Biochemist: The target is a virulence factor domain-containing protein from Actinomycetota, possibly just one domain of it.

Its sequence is: MVTIFWRDIPAQVRADTADGDTERLLLEPRFQHAIDRAATVAGLTDTHSYVAQWRRESAGIDGEPAAAAHARAAELDRAYPRDRLEALVANGGLEPPSPEPRSEEEQTHP

The starting nanobody is: QVQLVETGGGLVQPGGSLRLSCAASGFEIRFNIMGWARQVPGKGLEWVSRISPYGVTHYQDSVKGRFTISRDNAKSTVYLQMNSLKPEDTAVYYCAKLDFDGEEAQVLWGQGTQVTVSS

Predicted complex (target, then binder):
Amino acid sequence: MVTIFWRDIPAQVRADTADGDTERLLLEPRFQHAIDRAATVAGLTDTHSYVAQWRRESAGIDGEPAAAAHARAAELDRAYPRDRLEALVANGGLEPPSPEPRSEEEQTHP
Amino acid sequence: QVQLVETGGGLVQPGGSLRLSCAASGFEIRFNIMGWARQVPGKGLEWVSRISPYGVTHYQDSVKGRFTISRDNAKSTVYLQMNSLKPEDTAVYYCAKLDFDGEEAQVLWGQGTQVTVSS
């Protein structure tokens, strides 16, 4: 099973079926809206730069591919509430860093 | 056998209109971000417009209000309606699939169609 991201914003889920077809699910429209806004914030709106940001994450599937794809889409819908997507947009489509482990001052403080 | 074929280019006077079409074969466009880019003489390739699977559109500032991207998923076709054309719009226009091509994130380009805006 594959999840398609633009930077850190998910857009689509794909699962290959036994006969070589691919089950494809678009996530809710708010994800693509966030991607478009993030691309503008990041200045990645030209064709090459925009396309270069797509990435995939693979995972194994137990059971029916179509059911696994729908379950993943529902999981993503829950995992990316509005506040998380707005933070991603504001950071150009990248997850904001976790609290920095140390500042520049902390690096000089053994 | 995946390909994109553009049609509808030609010679037009300033202020005129053209409608470009992009026919896709070998895949269903309904899952894809589609778009247009143009190769302007003496400049590199520049993006023109994108359209999401949901019909959400995005335009470069220089064409906003003059150009309209649209899609007909049932016909596997993307359109670019170009109004109020200027000499600066003279370019080869390429249709593009703007997401994965197999396992790699790269653009699938069409063959291109020439648009010339001149008196």

Where does the nanobody sit?

Structural biologist: Across helices bearing target Gln32, Asp36, Tyr50 and Val51, strands bearing Arg24, Leu26 and Trp54, and loops that include Thr45. Numbering is sequential along each chain, not by an antibody scheme. All structures and binding effects here are computed rather than measured.

Biochemist: With the starting design as the reference, what does Y54F do?

Structural biologist: Predicted binding is essentially unchanged. In CDR2, phenylalanine keeps the ring against target Leu26 and Pro29 but lacks the hydroxyl that bonds to the Leu27 backbone. Binder Trp47 gains a hydrogen bond to the target Thr45 backbone, which may compensate. The reference keeps Tyr54.

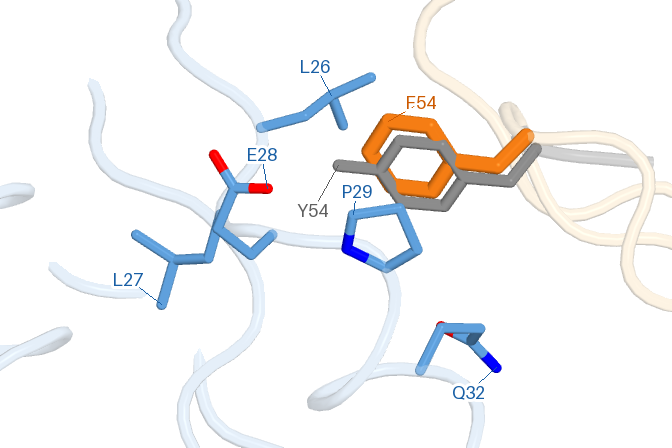
Y54F is shown with the old side chain in gray, the new one in orange, and target residues including Leu26, Leu27 and Pro29 in blue. In every panel, a dashed line is a polar contact in that particular model; the text counts only contacts that most of the models share.

Biochemist: And F100R, in CDR3?

Structural biologist: That mutant underperforms in silico. Phe100 rests against target Ile4, Trp54, Arg55 and Arg56, whereas arginine retains only Trp54, and the nanobody shifts. A positive charge probably suits this greasy, arginine-flanked patch poorly.

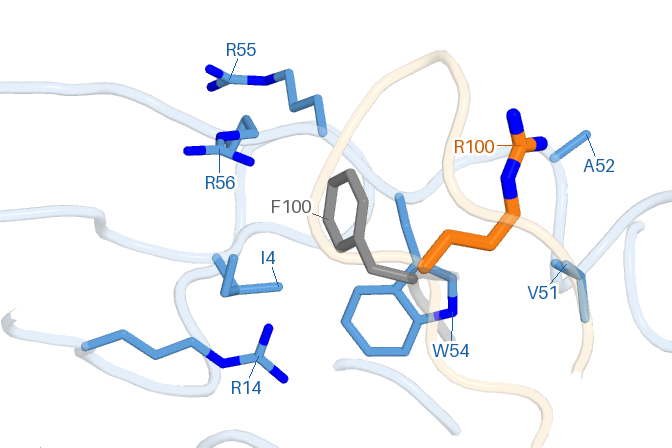
F100R is shown with target Ile4, Trp54, Arg55 and Arg56.

Biochemist: What about H58Y?

Structural biologist: It is computed to be about neutral and is not kept. This CDR2 position trades a hydrogen bond to target Thr40 for packing against Asp36, apparently an even exchange.

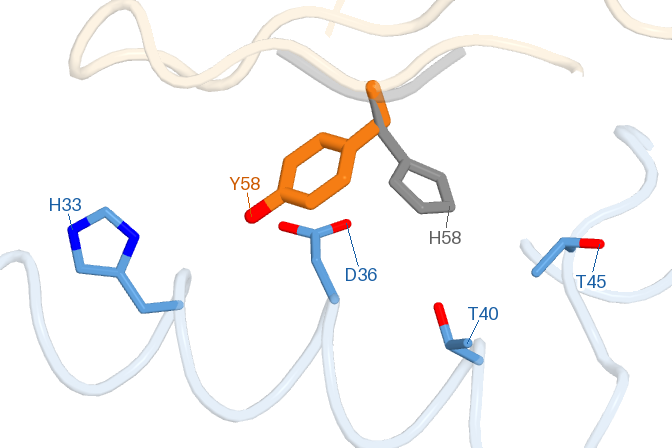
H58Y appears beside target Asp36 and Thr40.

Biochemist: How does F31G+R50Y fare?

Structural biologist: It is a far poorer predicted binder. In the reference, CDR1 Phe31 lies against target Arg24 and Leu26, while CDR2 Arg50 bonds to the target Thr45 backbone and touches target Tyr50. The mutant cannot be placed reliably, so its contacts are unknown, and neither substitution can be blamed alone.

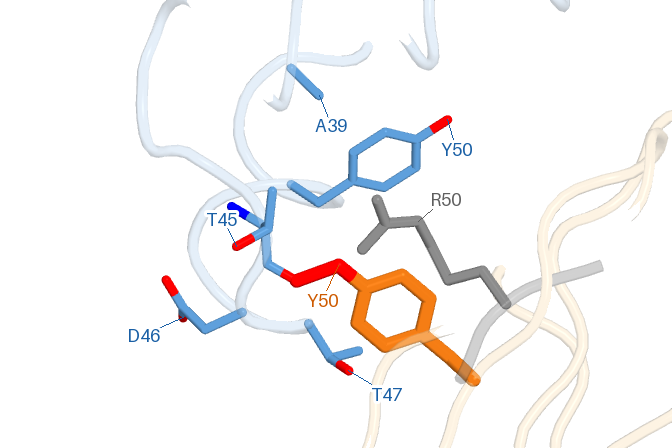
The binder's R50Y is drawn with target Thr45, Thr47 and Tyr50.

Biochemist: And F31N+F100S?

Structural biologist: Predicted binding is greatly reduced, again without a trustworthy binding geometry. Two aromatic rings give way to small polar groups, plausibly removing nonpolar cover from target Leu26 and Trp54 at once.

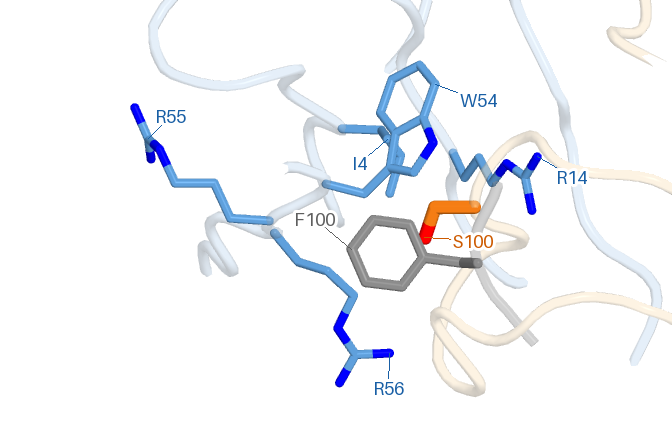
F100S is shown near target Ile4, Trp54 and Arg56.

Biochemist: What happens with L98V?

Structural biologist: It outperforms the reference in silico and takes its place. CDR3 Leu98 touches target Tyr50 and Val51 and makes a backbone hydrogen bond to Trp54; valine keeps only Val51. Elsewhere, binder Arg50 gains a hydrogen bond to target Thr47 and binder Val56 reaches target Asp36, although binder Ile33 and Trp47 lose some packing. The shorter side chain may let the interface settle differently.

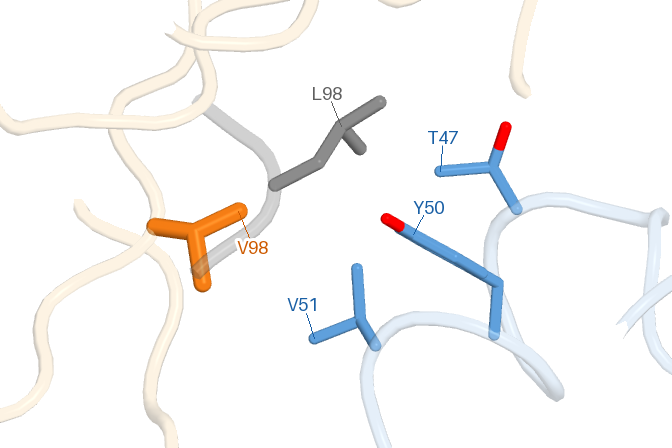
L98V is drawn with target Thr47, Tyr50 and Val51.

Biochemist: On that background, what does G55D do?

Structural biologist: It is expected to help, and Asp55 joins the reference. Neither residue at this CDR2 position makes steady contact with the target, but neighboring binder Tyr54 gains packing against target Glu28. An indirect effect on loop shape is possible, though the contacts do not establish it.

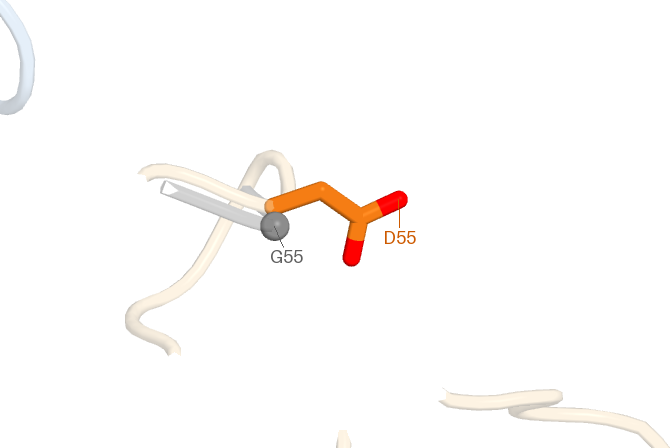
G55D is shown with no target residue close enough to draw.

Biochemist: How about F31M+I33V, both in CDR1?

Structural biologist: Predicted binding is about the same, so the reference stands. Met31 preserves the backbone hydrogen bond to target Gln12 and lies along Arg24, Leu25 and Leu26, suggesting that a flexible nonpolar chain can stand in for the ring. The smaller Val33 keeps target Tyr50 but loses Trp54.

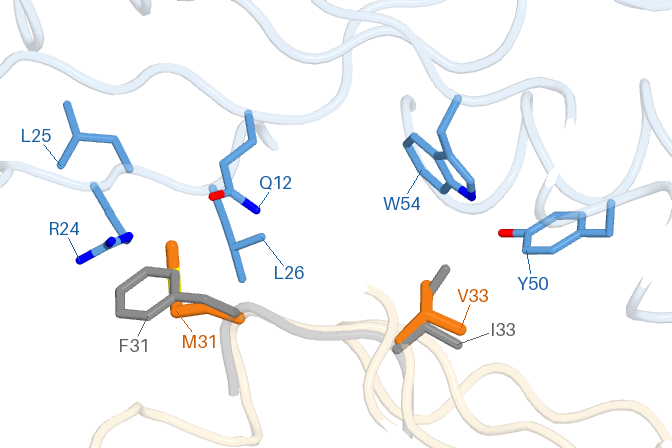
F31M+I33V appears with target Gln12, Arg24, Leu26, Tyr50 and Trp54.

Biochemist: And P53Q+G102T?

Structural biologist: The pair is computed to be strongly unfavorable. CDR2 Gln53 still meets target Leu26, and CDR3 position 102 only grazes target Arg56 either way. However, binder Phe31 loses its packing against target Gln12, as does binder Tyr54 against target Glu28. The loops may be disturbed, but these small changes hardly explain so large a drop.

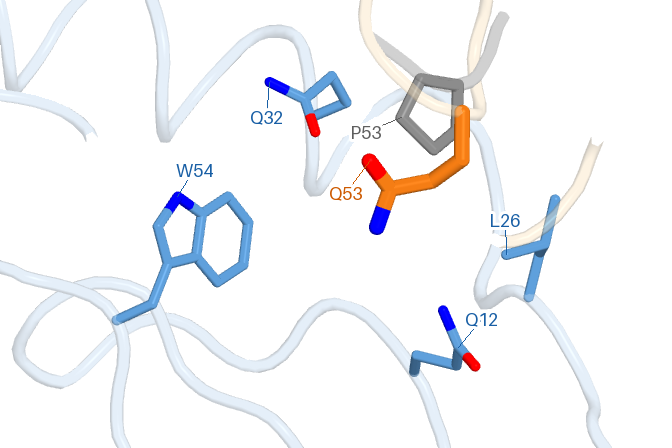
P53Q is shown near target Leu26 and Gln32.

Biochemist: What does I33M do by itself?

Structural biologist: It makes little predicted difference and is not adopted. Ile33 touches target Tyr50 and Trp54, while methionine touches Tyr50 and Val51. This nonpolar surface seems to accept several shapes.

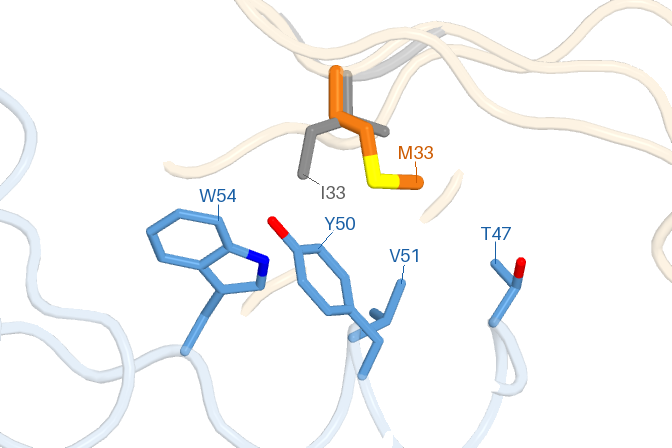
I33M is drawn with target Tyr50, Val51 and Trp54.

Biochemist: And R50V?

Structural biologist: It is expected to hurt badly. In the reference, Arg50 hydrogen-bonds to target Thr47 and the Thr45 backbone. Valine sits against target Thr47, Tyr50 and Val51, but its side chain can form neither bond. New bonds from binder Phe31 and Asn32 to target Arg14 do not make up the loss, suggesting that arginine's long polar reach matters.

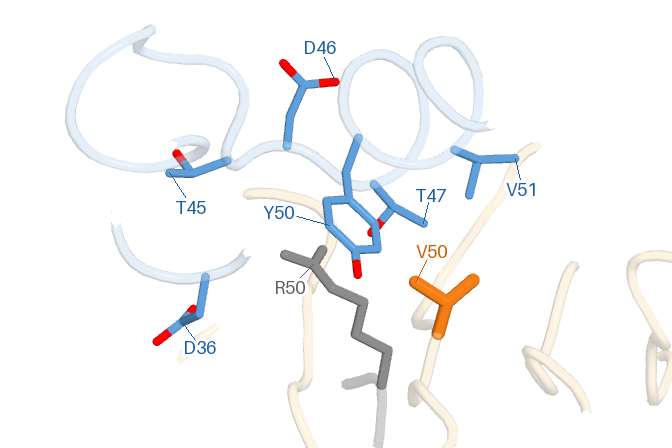
R50V appears with target Thr45, Thr47, Tyr50 and Val51.

Biochemist: How does P53S+G102N compare?

Structural biologist: It roughly matches the reference in silico and is not carried forward. Ser53 keeps proline's contact with target Leu26, and both it and binder Ser52 gain hydrogen bonds to target Gln32. Asn102, like glycine, just brushes target Arg56. The new bonds may only repay the cost of displacing water.

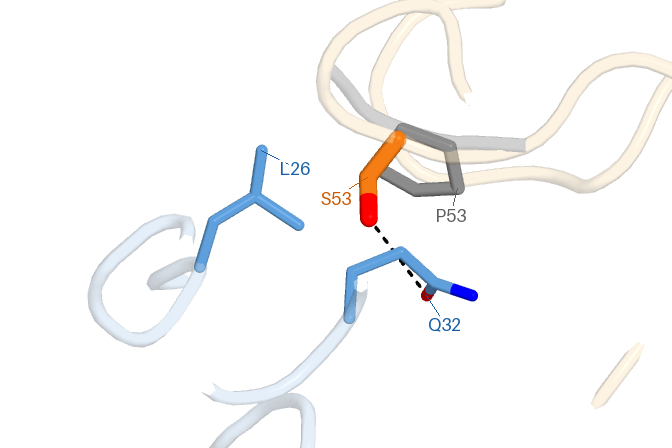
P53S is shown with target Leu26 and Gln32.

Biochemist: What about H58N+E103W?

Structural biologist: Predicted binding is reduced. His58 in the current reference touches target Thr45 and bonds to its backbone, whereas Asn58 meets target Asp36 instead. Binder Arg50 also loses its bond to target Thr47. In CDR3, Trp103 scarcely reaches target Arg56, like the glutamate it replaces. A looser hold around Thr45 could be responsible, but the substitutions' effects cannot be separated.

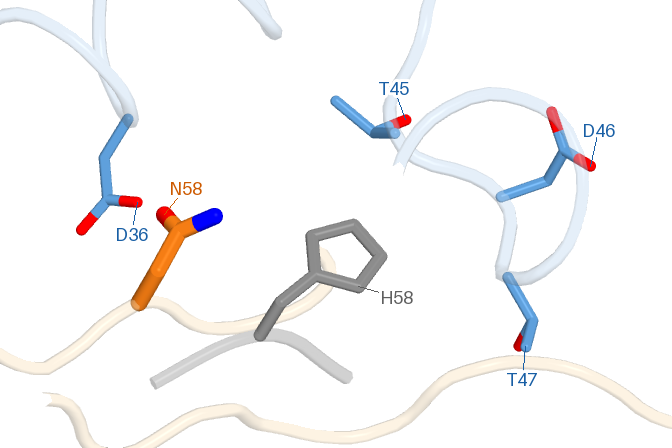
H58N is drawn with target Asp36, Thr45 and Thr47.

Biochemist: And R30Q+R50Y?

Structural biologist: This mutant underperforms by a wide margin in silico. CDR1 position 30 stays at the fringe of target Leu26. The binder's new Tyr50 retains packing against target Thr47 and Tyr50 but loses arginine's hydrogen bonds. That echoes R50V, although a contribution from R30Q cannot be excluded.

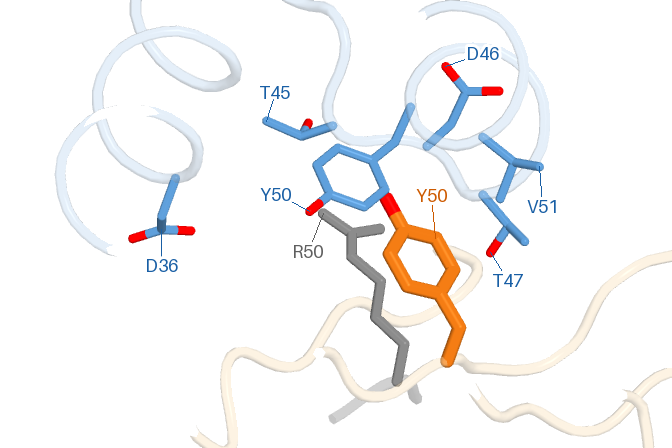
The binder's R50Y appears beside target Thr45, Thr47, Tyr50 and Val51.

Biochemist: What comes of F31Q+P53Y?

Structural biologist: A much poorer predicted binder. Gln31 gives up Phe31's backbone bond to target Gln12 and its packing against Gln12, Arg24 and Leu26, leaving only a glancing contact with Arg24. Tyr53 still touches target Leu26. Either the polar glutamine or crowding by the tyrosine might dislodge CDR1.

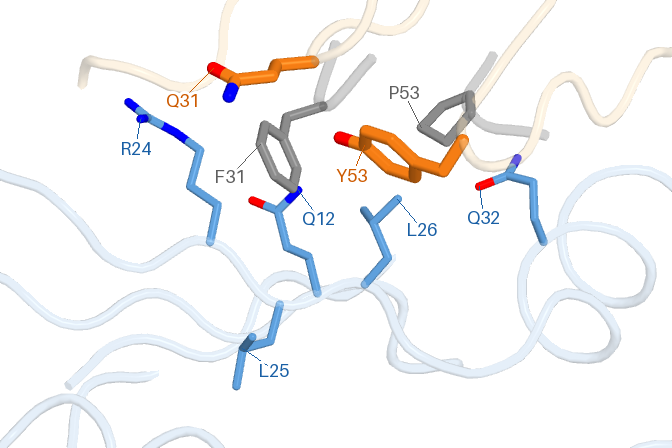
F31Q+P53Y is shown with target Gln12, Arg24 and Leu26.

Biochemist: And S52A+F100L?

Structural biologist: Predicted binding is improved, making this the reference. Ala52 rests against target Gln32 as serine does. Leu100 loses phenylalanine's contact with target Ile4 but keeps Trp54, and its backbone now bonds to target Arg14 and Arg56. Binder Ala105 and Val107 also reach target Val51, while binder Arg50 lets go of target Thr47. Leucine may allow CDR3 to lie closer, but the credit belongs to the pair.

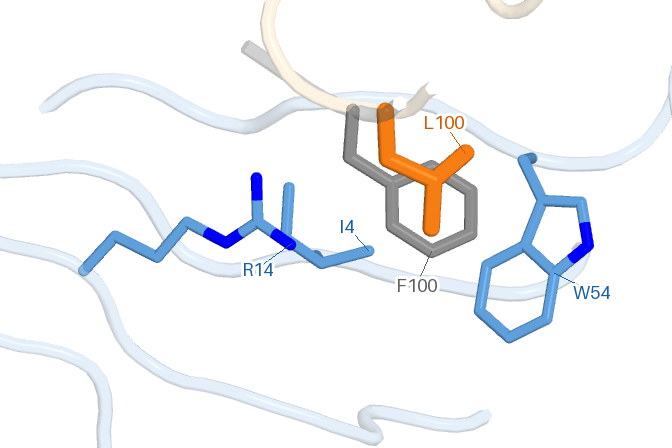
F100L is drawn with target Ile4, Arg14 and Trp54.

Biochemist: How does R50M+V56L do?

Structural biologist: It is computed to be highly unfavorable. CDR2 Leu56 touches target Gln32, His33 and Asp36, just as valine does. Met50 lies against target Thr47, Tyr50 and Val51 but loses the bond to the Thr45 backbone. Given R50V, that loss is the likelier cause, though Leu56 may contribute.

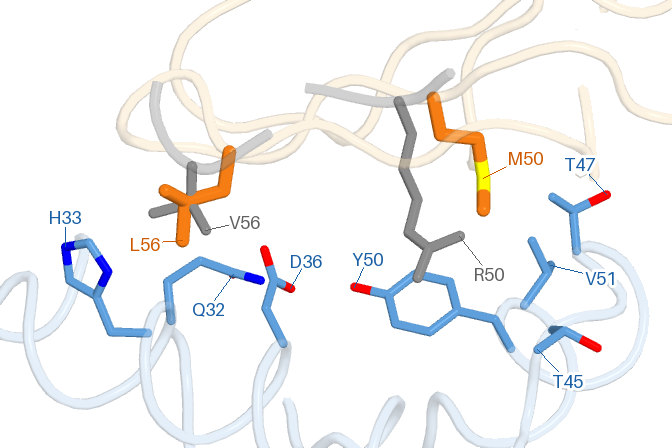
R50M+V56L appears with target Gln32, His33, Asp36, Thr45 and Tyr50.

Biochemist: Which design ranks highest overall?

Structural biologist: The one carrying S52A+G55D+L98V+F100L, a far better predicted binder than the start, with a confidently modelled interface.

Its sequence is: QVQLVETGGGLVQPGGSLRLSCAASGFEIRFNIMGWARQVPGKGLEWVSRIAPYDVTHYQDSVKGRFTISRDNAKSTVYLQMNSLKPEDTAVYYCAKVDLDGEEAQVLWGQGTQVTVSS

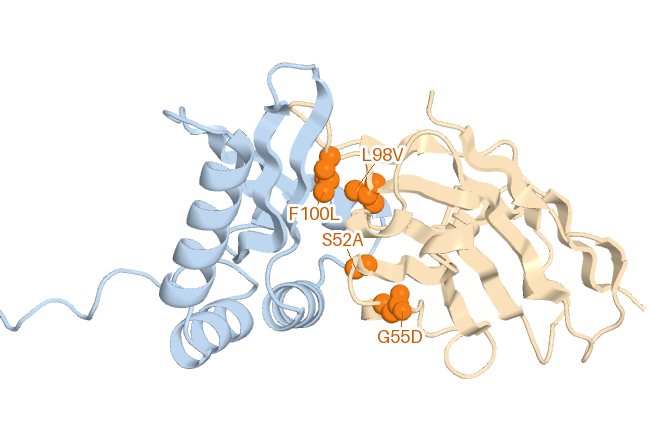
The whole final complex is shown with the target in pale blue, the binder in pale orange, and side chains that differ from the start as orange spheres.

Biochemist: So what does this target want from a binder?

Structural biologist: The predictions favor arginine at binder position 50, reaching the target Thr45 backbone. Around it, they favor nonpolar side chains: phenylalanine or methionine at 31 against target Arg24 and Leu26, an aromatic ring at 54 against target Leu26 and Pro29, and valine at 98 against target Val51. Leucine at 100, on target Trp54, does well together with Ala52, and Asp55 seems to help indirectly. In the final model, binder Asp101 also forms salt bridges with target Arg14 and Arg24, though no mutant tests it.

Binder position 33 tolerates several nonpolar shapes, and 58 accepts histidine or tyrosine. The predictions argue against replacing Arg50 or putting arginine at 100. Less certainly, because the evidence comes from paired substitutions, they disfavor glycine or polar residues at 31, serine at 100, and large side chains at 53.